Refining a nanobody against a Bacillales post-transcriptional regulator

The nanobody covers a mostly helical surface of its target, a post-transcriptional regulator from Bacillales, where aliphatic and aromatic side chains lie among charged ones. Every structure here is computed, and every statement about binding rests on calculation rather than experiment.

Target sequence: MESKYNSKLKKQQERELLDEYHKLVTEQALEPLYQSFIEWKQGELPYFELTERIHLFHKKNQEIYKDFEYTGRQELVLLAKMKLGRLTKEEILEYSWLLERWGYEDNNS

Starting nanobody: QVQLVESGGGLVQVGGSLRLSCVVSGSIFEYAVVGWYRQAPGKRREMVADINAPGKTKYAGSVKGRFTISRDNAKKTSYLQMNNVKPEDTGVYYCRLELLSEYWGQGTQVTVSS

Computed backbone of the complex, before any changes:
Amino acid sequence: MESKYNSKLKKQQERELLDEYHKLVTEQALEPLYQSFIEWKQGELPYFELTERIHLFHKKNQEIYKDFEYTGRQELVLLAKMKLGRLTKEEILEYSWLLERWGYEDNNS
Amino acid sequence: QVQLVESGGGLVQVGGSLRLSCVVSGSIFEYAVVGWYRQAPGKRREMVADINAPGKTKYAGSVKGRFTISRDNAKKTSYLQMNNVKPEDTGVYYCRLELLSEYWGQGTQVTVSS
């Protein structure tokens, strides 16, 4: 009972973490498109260039979905924790070899 | 599926130049180590170059000063610029991506002719 409950809670927490990371990546990709809409409204970007930027975002978003679908669960959870600043001291020690290769710096949060 | 697609291989004359590309899809690229390996007939696959997430590079001694590895995270692409190629550079060149797991491309043939 306790083991099954703890496993269910961990899976839910991981889903919430991954949703948060997915949101972050997607919103970062949306920001240039938002700036393009501003430029178009101000008369600084022709409509056909805006439609091209919408198309490019769509392609980028398709790649984002593939990344979150195909990256291994453990890899994705660890990346999400690193990116969102939620690595524990125990996780930093356990994965120090990998985090170093990923460019993790403890003092840059 | 994680996909690594190499391109740019082919025939090149001794002393010439060639640029290999590896495009990645379906994996988080910006944090991975990206590398190039090569295999000549009858030999083991050997490391040629790699580049980590911060941009630090490593090269095999036999290619140092002639080959340059780079990455473009926005395009999820790694490049291997091969200059002043030699006959011993002939082989199949493989792109390698390492996050926690490792992934390999199918390889692209480079043939150096006189």

Numbering runs sequentially along each chain, not by an antibody scheme. Initially, the binder's CDR1 lies against target D67, T71 and L79, CDR2 reaches target G103, and CDR3 meets target E75, R101 and W102. Binder framework residue K76 forms salt bridges with target E63 and D67. Each variant is built from, and compared with, the incumbent, the best design so far. Substitutions always refer to the binder.

The first variant combines G26D and Y31F in CDR1 with S101N in CDR3, and brings a large predicted loss. Binder Y31 lies against target L79, M82 and K83, and phenylalanine cannot keep its hydrogen bond to K83. G26D puts an acid near target E63 and D67, inviting repulsion. No reliable pose emerges, so the cause is uncertain.

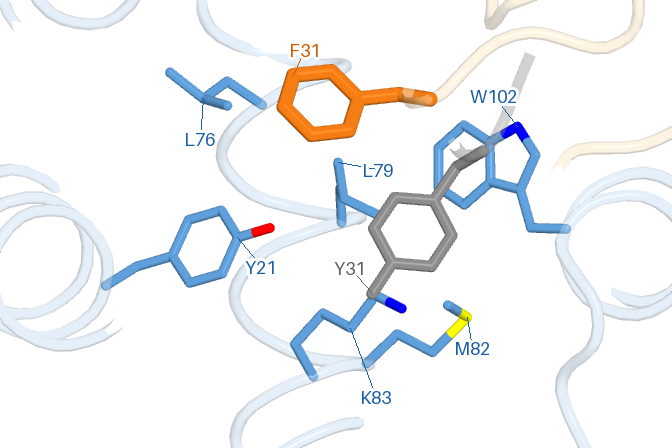
Y31F near target L79, M82, K83 and W102, with the old side chain gray, the new one orange and target residues blue. Throughout, dashed lines are the polar contacts of just the one model drawn; the description keeps to bonds found in a majority of the models.

With Y103R in CDR3, predicted affinity increases. The tyrosine only grazes target E75, and the arginine grazes both G72 and E75. Such light contacts explain little, although a positive charge near the glutamate plausibly helps. This variant becomes the incumbent.

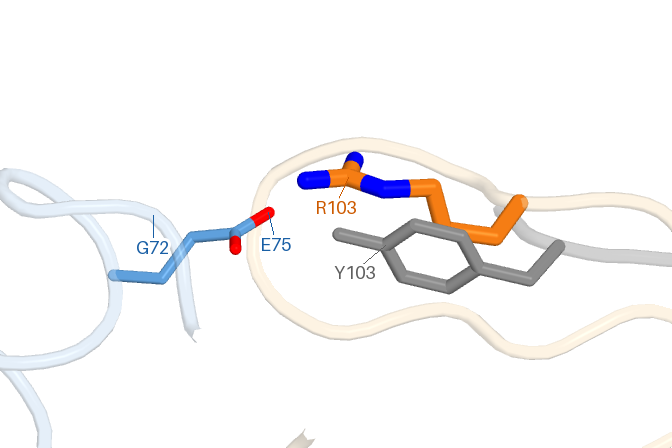
Y103R beside target G72 and E75.

N52S in CDR2 is predicted to be tolerated, with no real change. The asparagine rests against target R101, which the shorter serine hardly reaches, suggesting that this contact contributes little. The incumbent keeps N52.

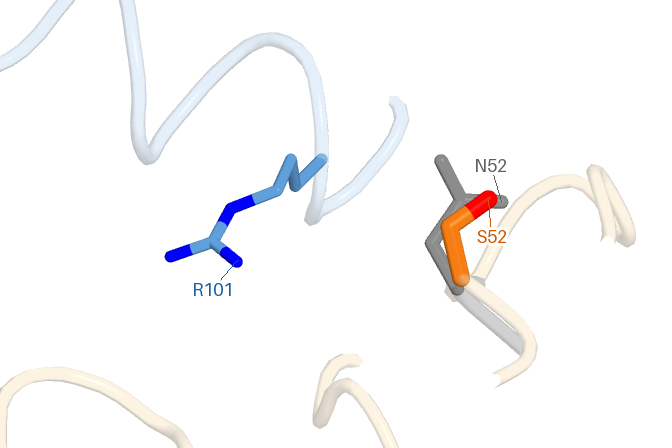
N52S beside target R101.

Together, S27R, V33W and L99R are predicted to destabilize the complex severely. In the incumbent, the backbone of S27 hydrogen-bonds to target D67, V33 touches target R101, and L99 sits against target E75, L79 and W102. The variant cannot be placed with confidence, perhaps because tryptophan crowds the interface or arginine brings charge to a largely nonpolar spot.

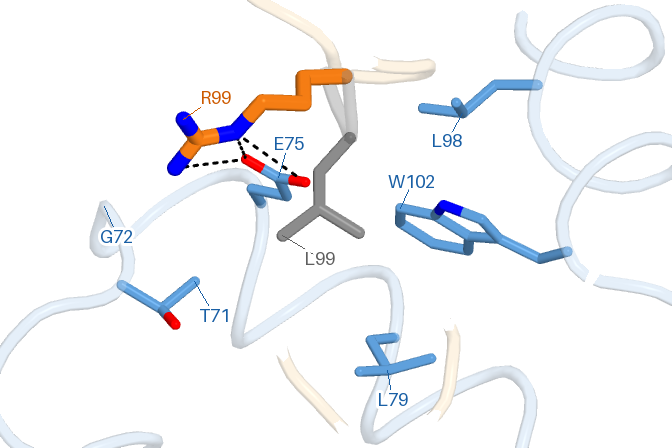
L99R among target E75, L79, L98 and W102.

Predicted affinity decreases sharply with I28S, L99Q and L100G. Binder I28 normally contacts target D67, T71, L76 and L79, while L100 covers target Q74, E75 and L98. Stripping hydrophobic surface from CDR1 and CDR3 at once probably explains why no convincing complex is found.

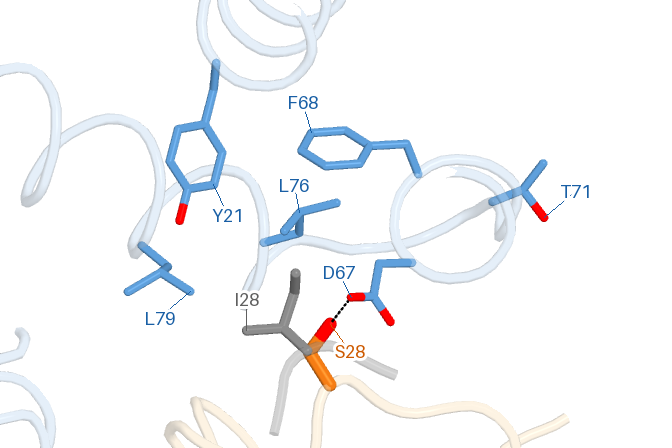
I28S near target D67, T71, L76 and L79.

Y31S, L99V and R103G are predicted to be highly damaging as a set. Serine gives up the ring lying against target L79, M82, K83 and W102, valine has less reach than leucine, and glycine removes the charge near target E75. Without a dependable pose, these costs cannot be separated.

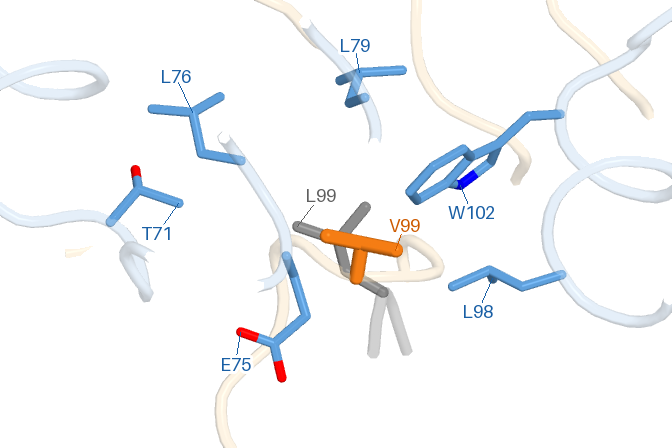
L99V near target E75, L79 and W102.

G26S, L99Q and L100R produce a steep predicted loss. Binder G26 skims target K66, D67, Y70 and T71, where even serine might lack room. The CDR3 leucines give way to polar side chains, which seem ill suited to target L79, L98 and W102, and the binding mode becomes uncertain.

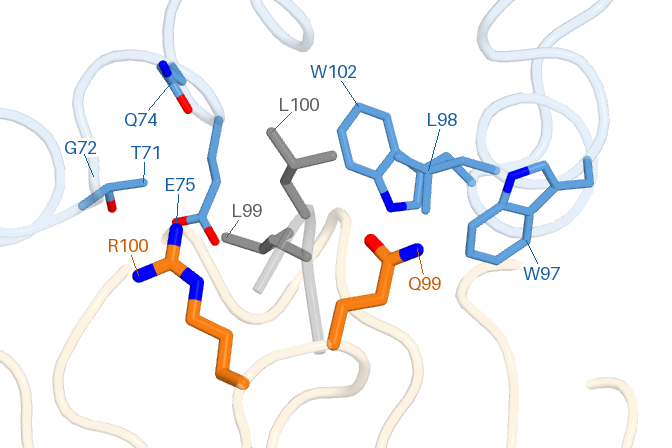
L100R and L99Q, overlaid on the earlier design's pose, near target E75, L98 and W102.

For G26S with D50G and L100F, predicted affinity again decreases greatly. CDR2 residue D50 is in faint contact with target R101, so glycine may forfeit some charge attraction. Phenylalanine keeps position 100 hydrophobic beside target L98, but with no credible pose its own effect is unknown.

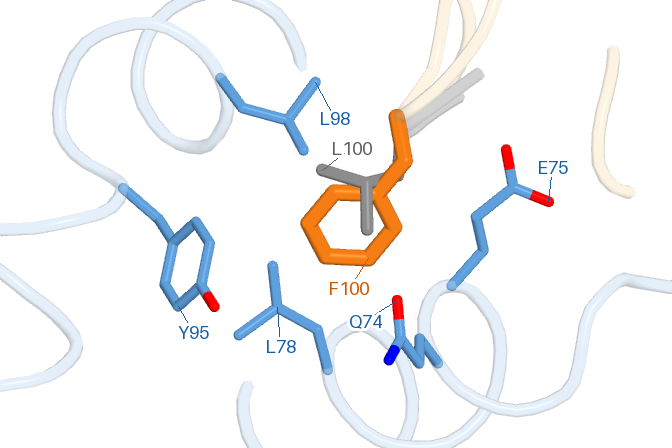
L100F near target Q74, E75 and L98.

The combination of G26R, A53L and L100Y is predicted to destabilize the complex strongly. CDR2 residue A53 makes a backbone-to-backbone hydrogen bond with target R101 and nestles against W102, a close approach that leucine could disturb. The other substitutions also add bulk, and the unresolved pose does not reveal which matters.

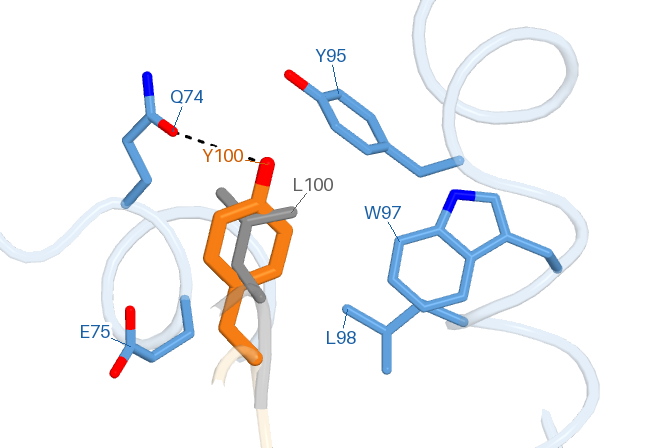
L100Y near target Q74, E75, W97 and L98.

G26F, I28T and V33L, all in CDR1, give a large predicted loss. Threonine offers target L76 and L79 less nonpolar surface than isoleucine, phenylalanine replaces a flexible glycine, and leucine alters the shape facing target R101. Any of these could account for the lack of a trustworthy pose.

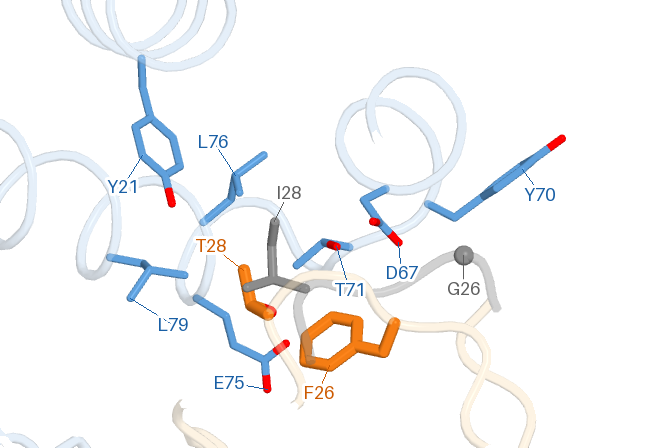
I28T and G26F near target D67, Y70, T71, L76 and L79.

I28F, V33I and P54F are jointly predicted to stabilize the complex. Binder F28 loses the backbone hydrogen bond to target T71 but keeps the neighbors of isoleucine and also reaches target Y21 and F68, suggesting that a ring fills this hydrophobic pocket more fully. I33 still touches target R101, and F54 still touches target G103.

Elsewhere, binder S25 gains a hydrogen bond to target E63, L100 reaches target W97, and R96 no longer sits close to the like-charged target R101. Binder L99 loses contact with target L79, and S101 loses a hydrogen bond to target E75. Credit belongs to the set, and all three substitutions enter the incumbent.

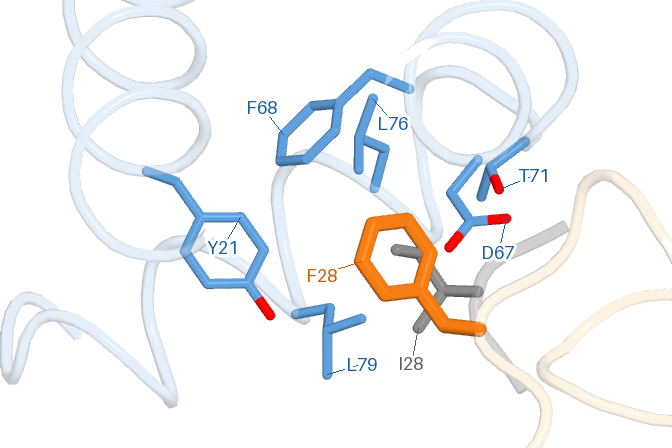
I28F among target Y21, D67, F68, T71, L76 and L79.

Predicted affinity decreases steeply with G26A, F28N and L99P. Asparagine puts a small polar group where the ring meets target Y21 and F68. Proline restricts the CDR3 backbone, which at L99 hydrogen-bonds to target W102. Both are plausible reasons why the variant finds no settled position.

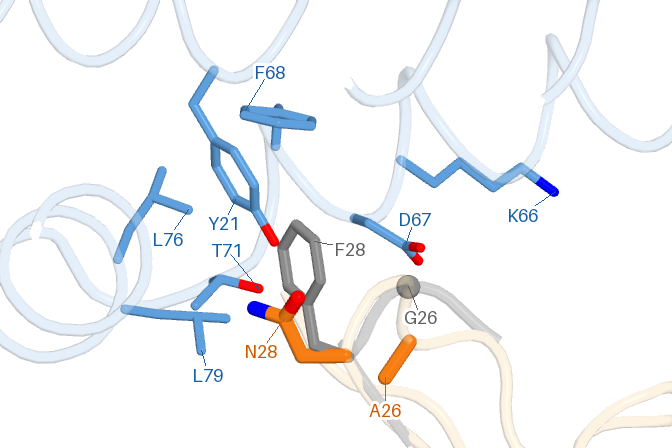
F28N and G26A, overlaid on the earlier design's pose, near target Y21, D67, F68 and L79.

A variant carrying S27N, L99M and R103L shows a heavy predicted loss. Binder S27 bonds to target D67 through its backbone, methionine could still offer target W102 a nonpolar partner, and R103 is peripheral, though its charge disappears. The old contacts do not readily explain so large an effect, and no new pose is reliable.

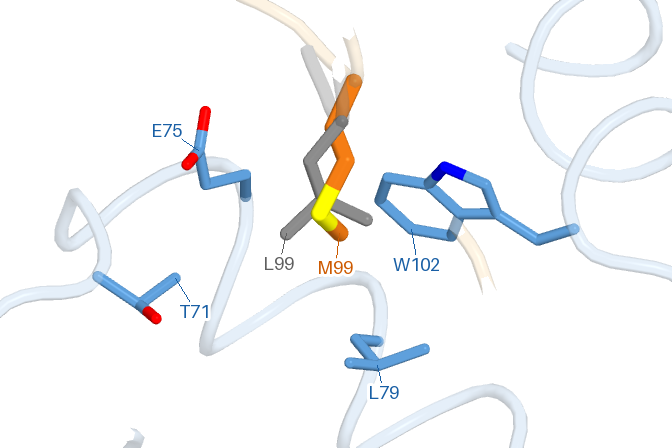
L99M, overlaid on the earlier design's pose, near target E75, L79 and W102.

L100G alone is predicted to be severely damaging. The leucine covers target Q74, E75, W97 and L98, whereas glycine has no side chain and may loosen the loop. This single change leaves no credible complex, which argues that position 100 needs a substantial side chain.

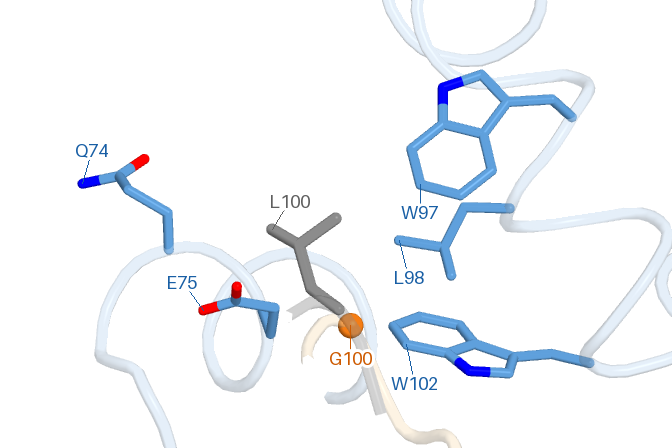
L100G near target Q74, E75, W97 and L98.

G26L, F28L and R103T are predicted to destabilize the complex markedly. Leucine at 28 stays hydrophobic but may underfill the pocket at target Y21 and F68. The other changes add bulk near target D67 and remove charge near target E75. The pose is too uncertain to distinguish these explanations.

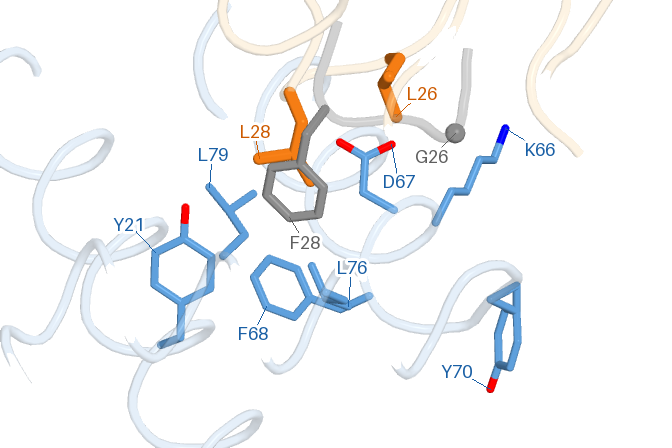
F28L and G26L near target Y21, D67, F68, Y70 and L79.

E98S in CDR3 leaves predicted affinity essentially unchanged. The salt bridge to target R101 becomes a hydrogen bond, so a neutral polar partner appears to serve about as well. The incumbent retains E98.

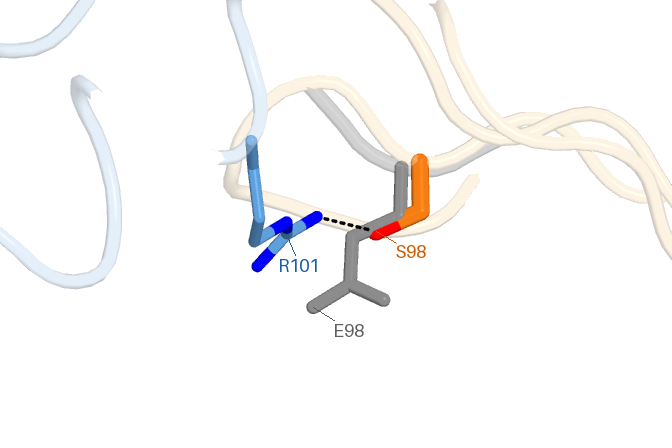
E98S beside target R101.

Y31F, F54Q and L100Y are predicted to be advantageous together. Binder F31 loses the hydrogen bond to target K83 but stays against L79, M82, K83 and W102, suggesting that the ring matters more than the hydroxyl. Q54 trades contact with target G103 for a light brush along E100 to G103. Binder Y100 leaves target Q74, keeps E75, W97 and L98, and gains a backbone hydrogen bond to R101.

Binder E98 and L99 also engage target R101 more closely, while L99 and S101 lose contacts with target E75, and V2 parts from target Y70. This variant becomes the incumbent. Y31F and L100Y each appeared in an earlier losing set, so a combination's result need not apply to its members.

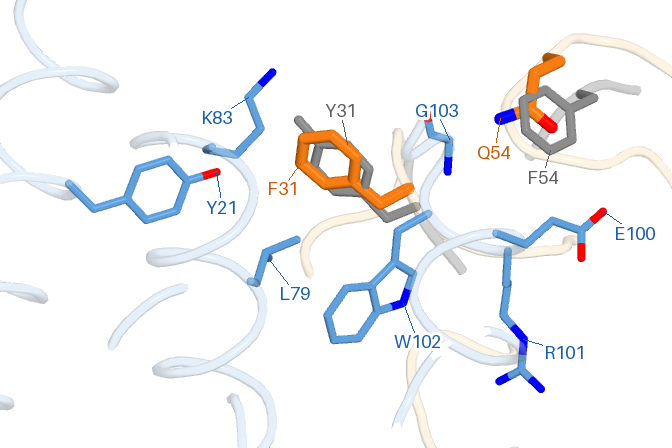
Y31F and F54Q near target L79, K83, R101, W102 and G103.

G26D, A53P and L99D bring a large predicted loss. The G26 backbone now hydrogen-bonds to target E63, an unwelcoming neighbor for aspartate. Binder L99 lies against target W102, where an acid is a poor substitute, and proline may distort CDR2 near target R101. With no dependable pose, these remain inferences.

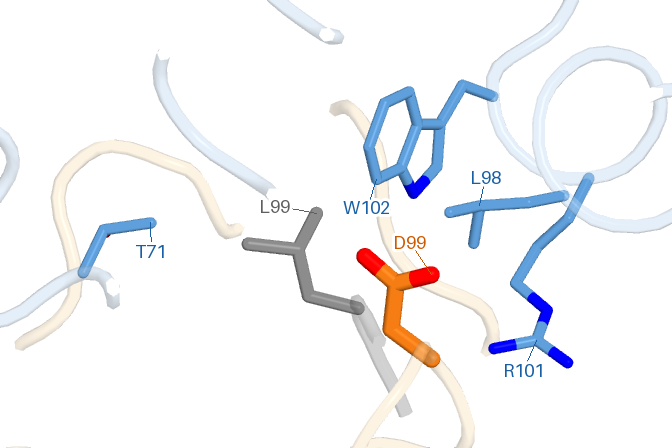
L99D, overlaid on the earlier design's pose, near target L98, R101 and W102.

The best design overall is therefore the incumbent carrying I28F, Y31F, V33I, P54Q, L100Y and Y103R relative to the start. Its modelled interface is confident and shows a large predicted gain over the starting nanobody.

Final nanobody: QVQLVESGGGLVQVGGSLRLSCVVSGSFFEFAIVGWYRQAPGKRREMVADINAQGKTKYAGSVKGRFTISRDNAKKTSYLQMNNVKPEDTGVYYCRLELYSERWGQGTQVTVSS

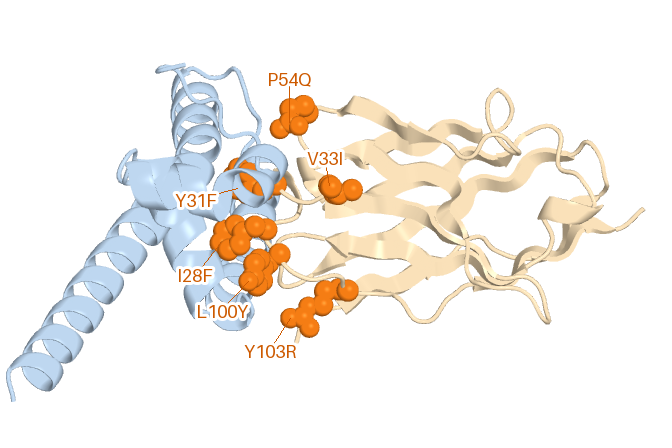
The final complex, with the target pale blue, the binder pale orange and side chains that differ from the start as orange spheres.

Against this target, the predictions favor aromatic side chains at binder position 28, facing target Y21, F68, L76 and L79, and at 31, facing target L79, M82, K83 and W102. They favor leucine or tyrosine at 100, against target W97 and L98, and of these three positions only the need for a side chain at 100 is tested alone. Arginine is preferred over tyrosine at 103, near target E75. Around this core, binder residues 25 to 27 and K76 supply polar partners for target E63 and D67, while I33, E98 and the CDR3 backbone meet target R101. Serine is tolerated at 52 or 98.

The predictions also favor keeping G26 and L99, since every variant replacing either fares far worse, though always alongside other changes. They point away from small or polar residues at 28, glycine at 100, and acids beside target E63 and D67.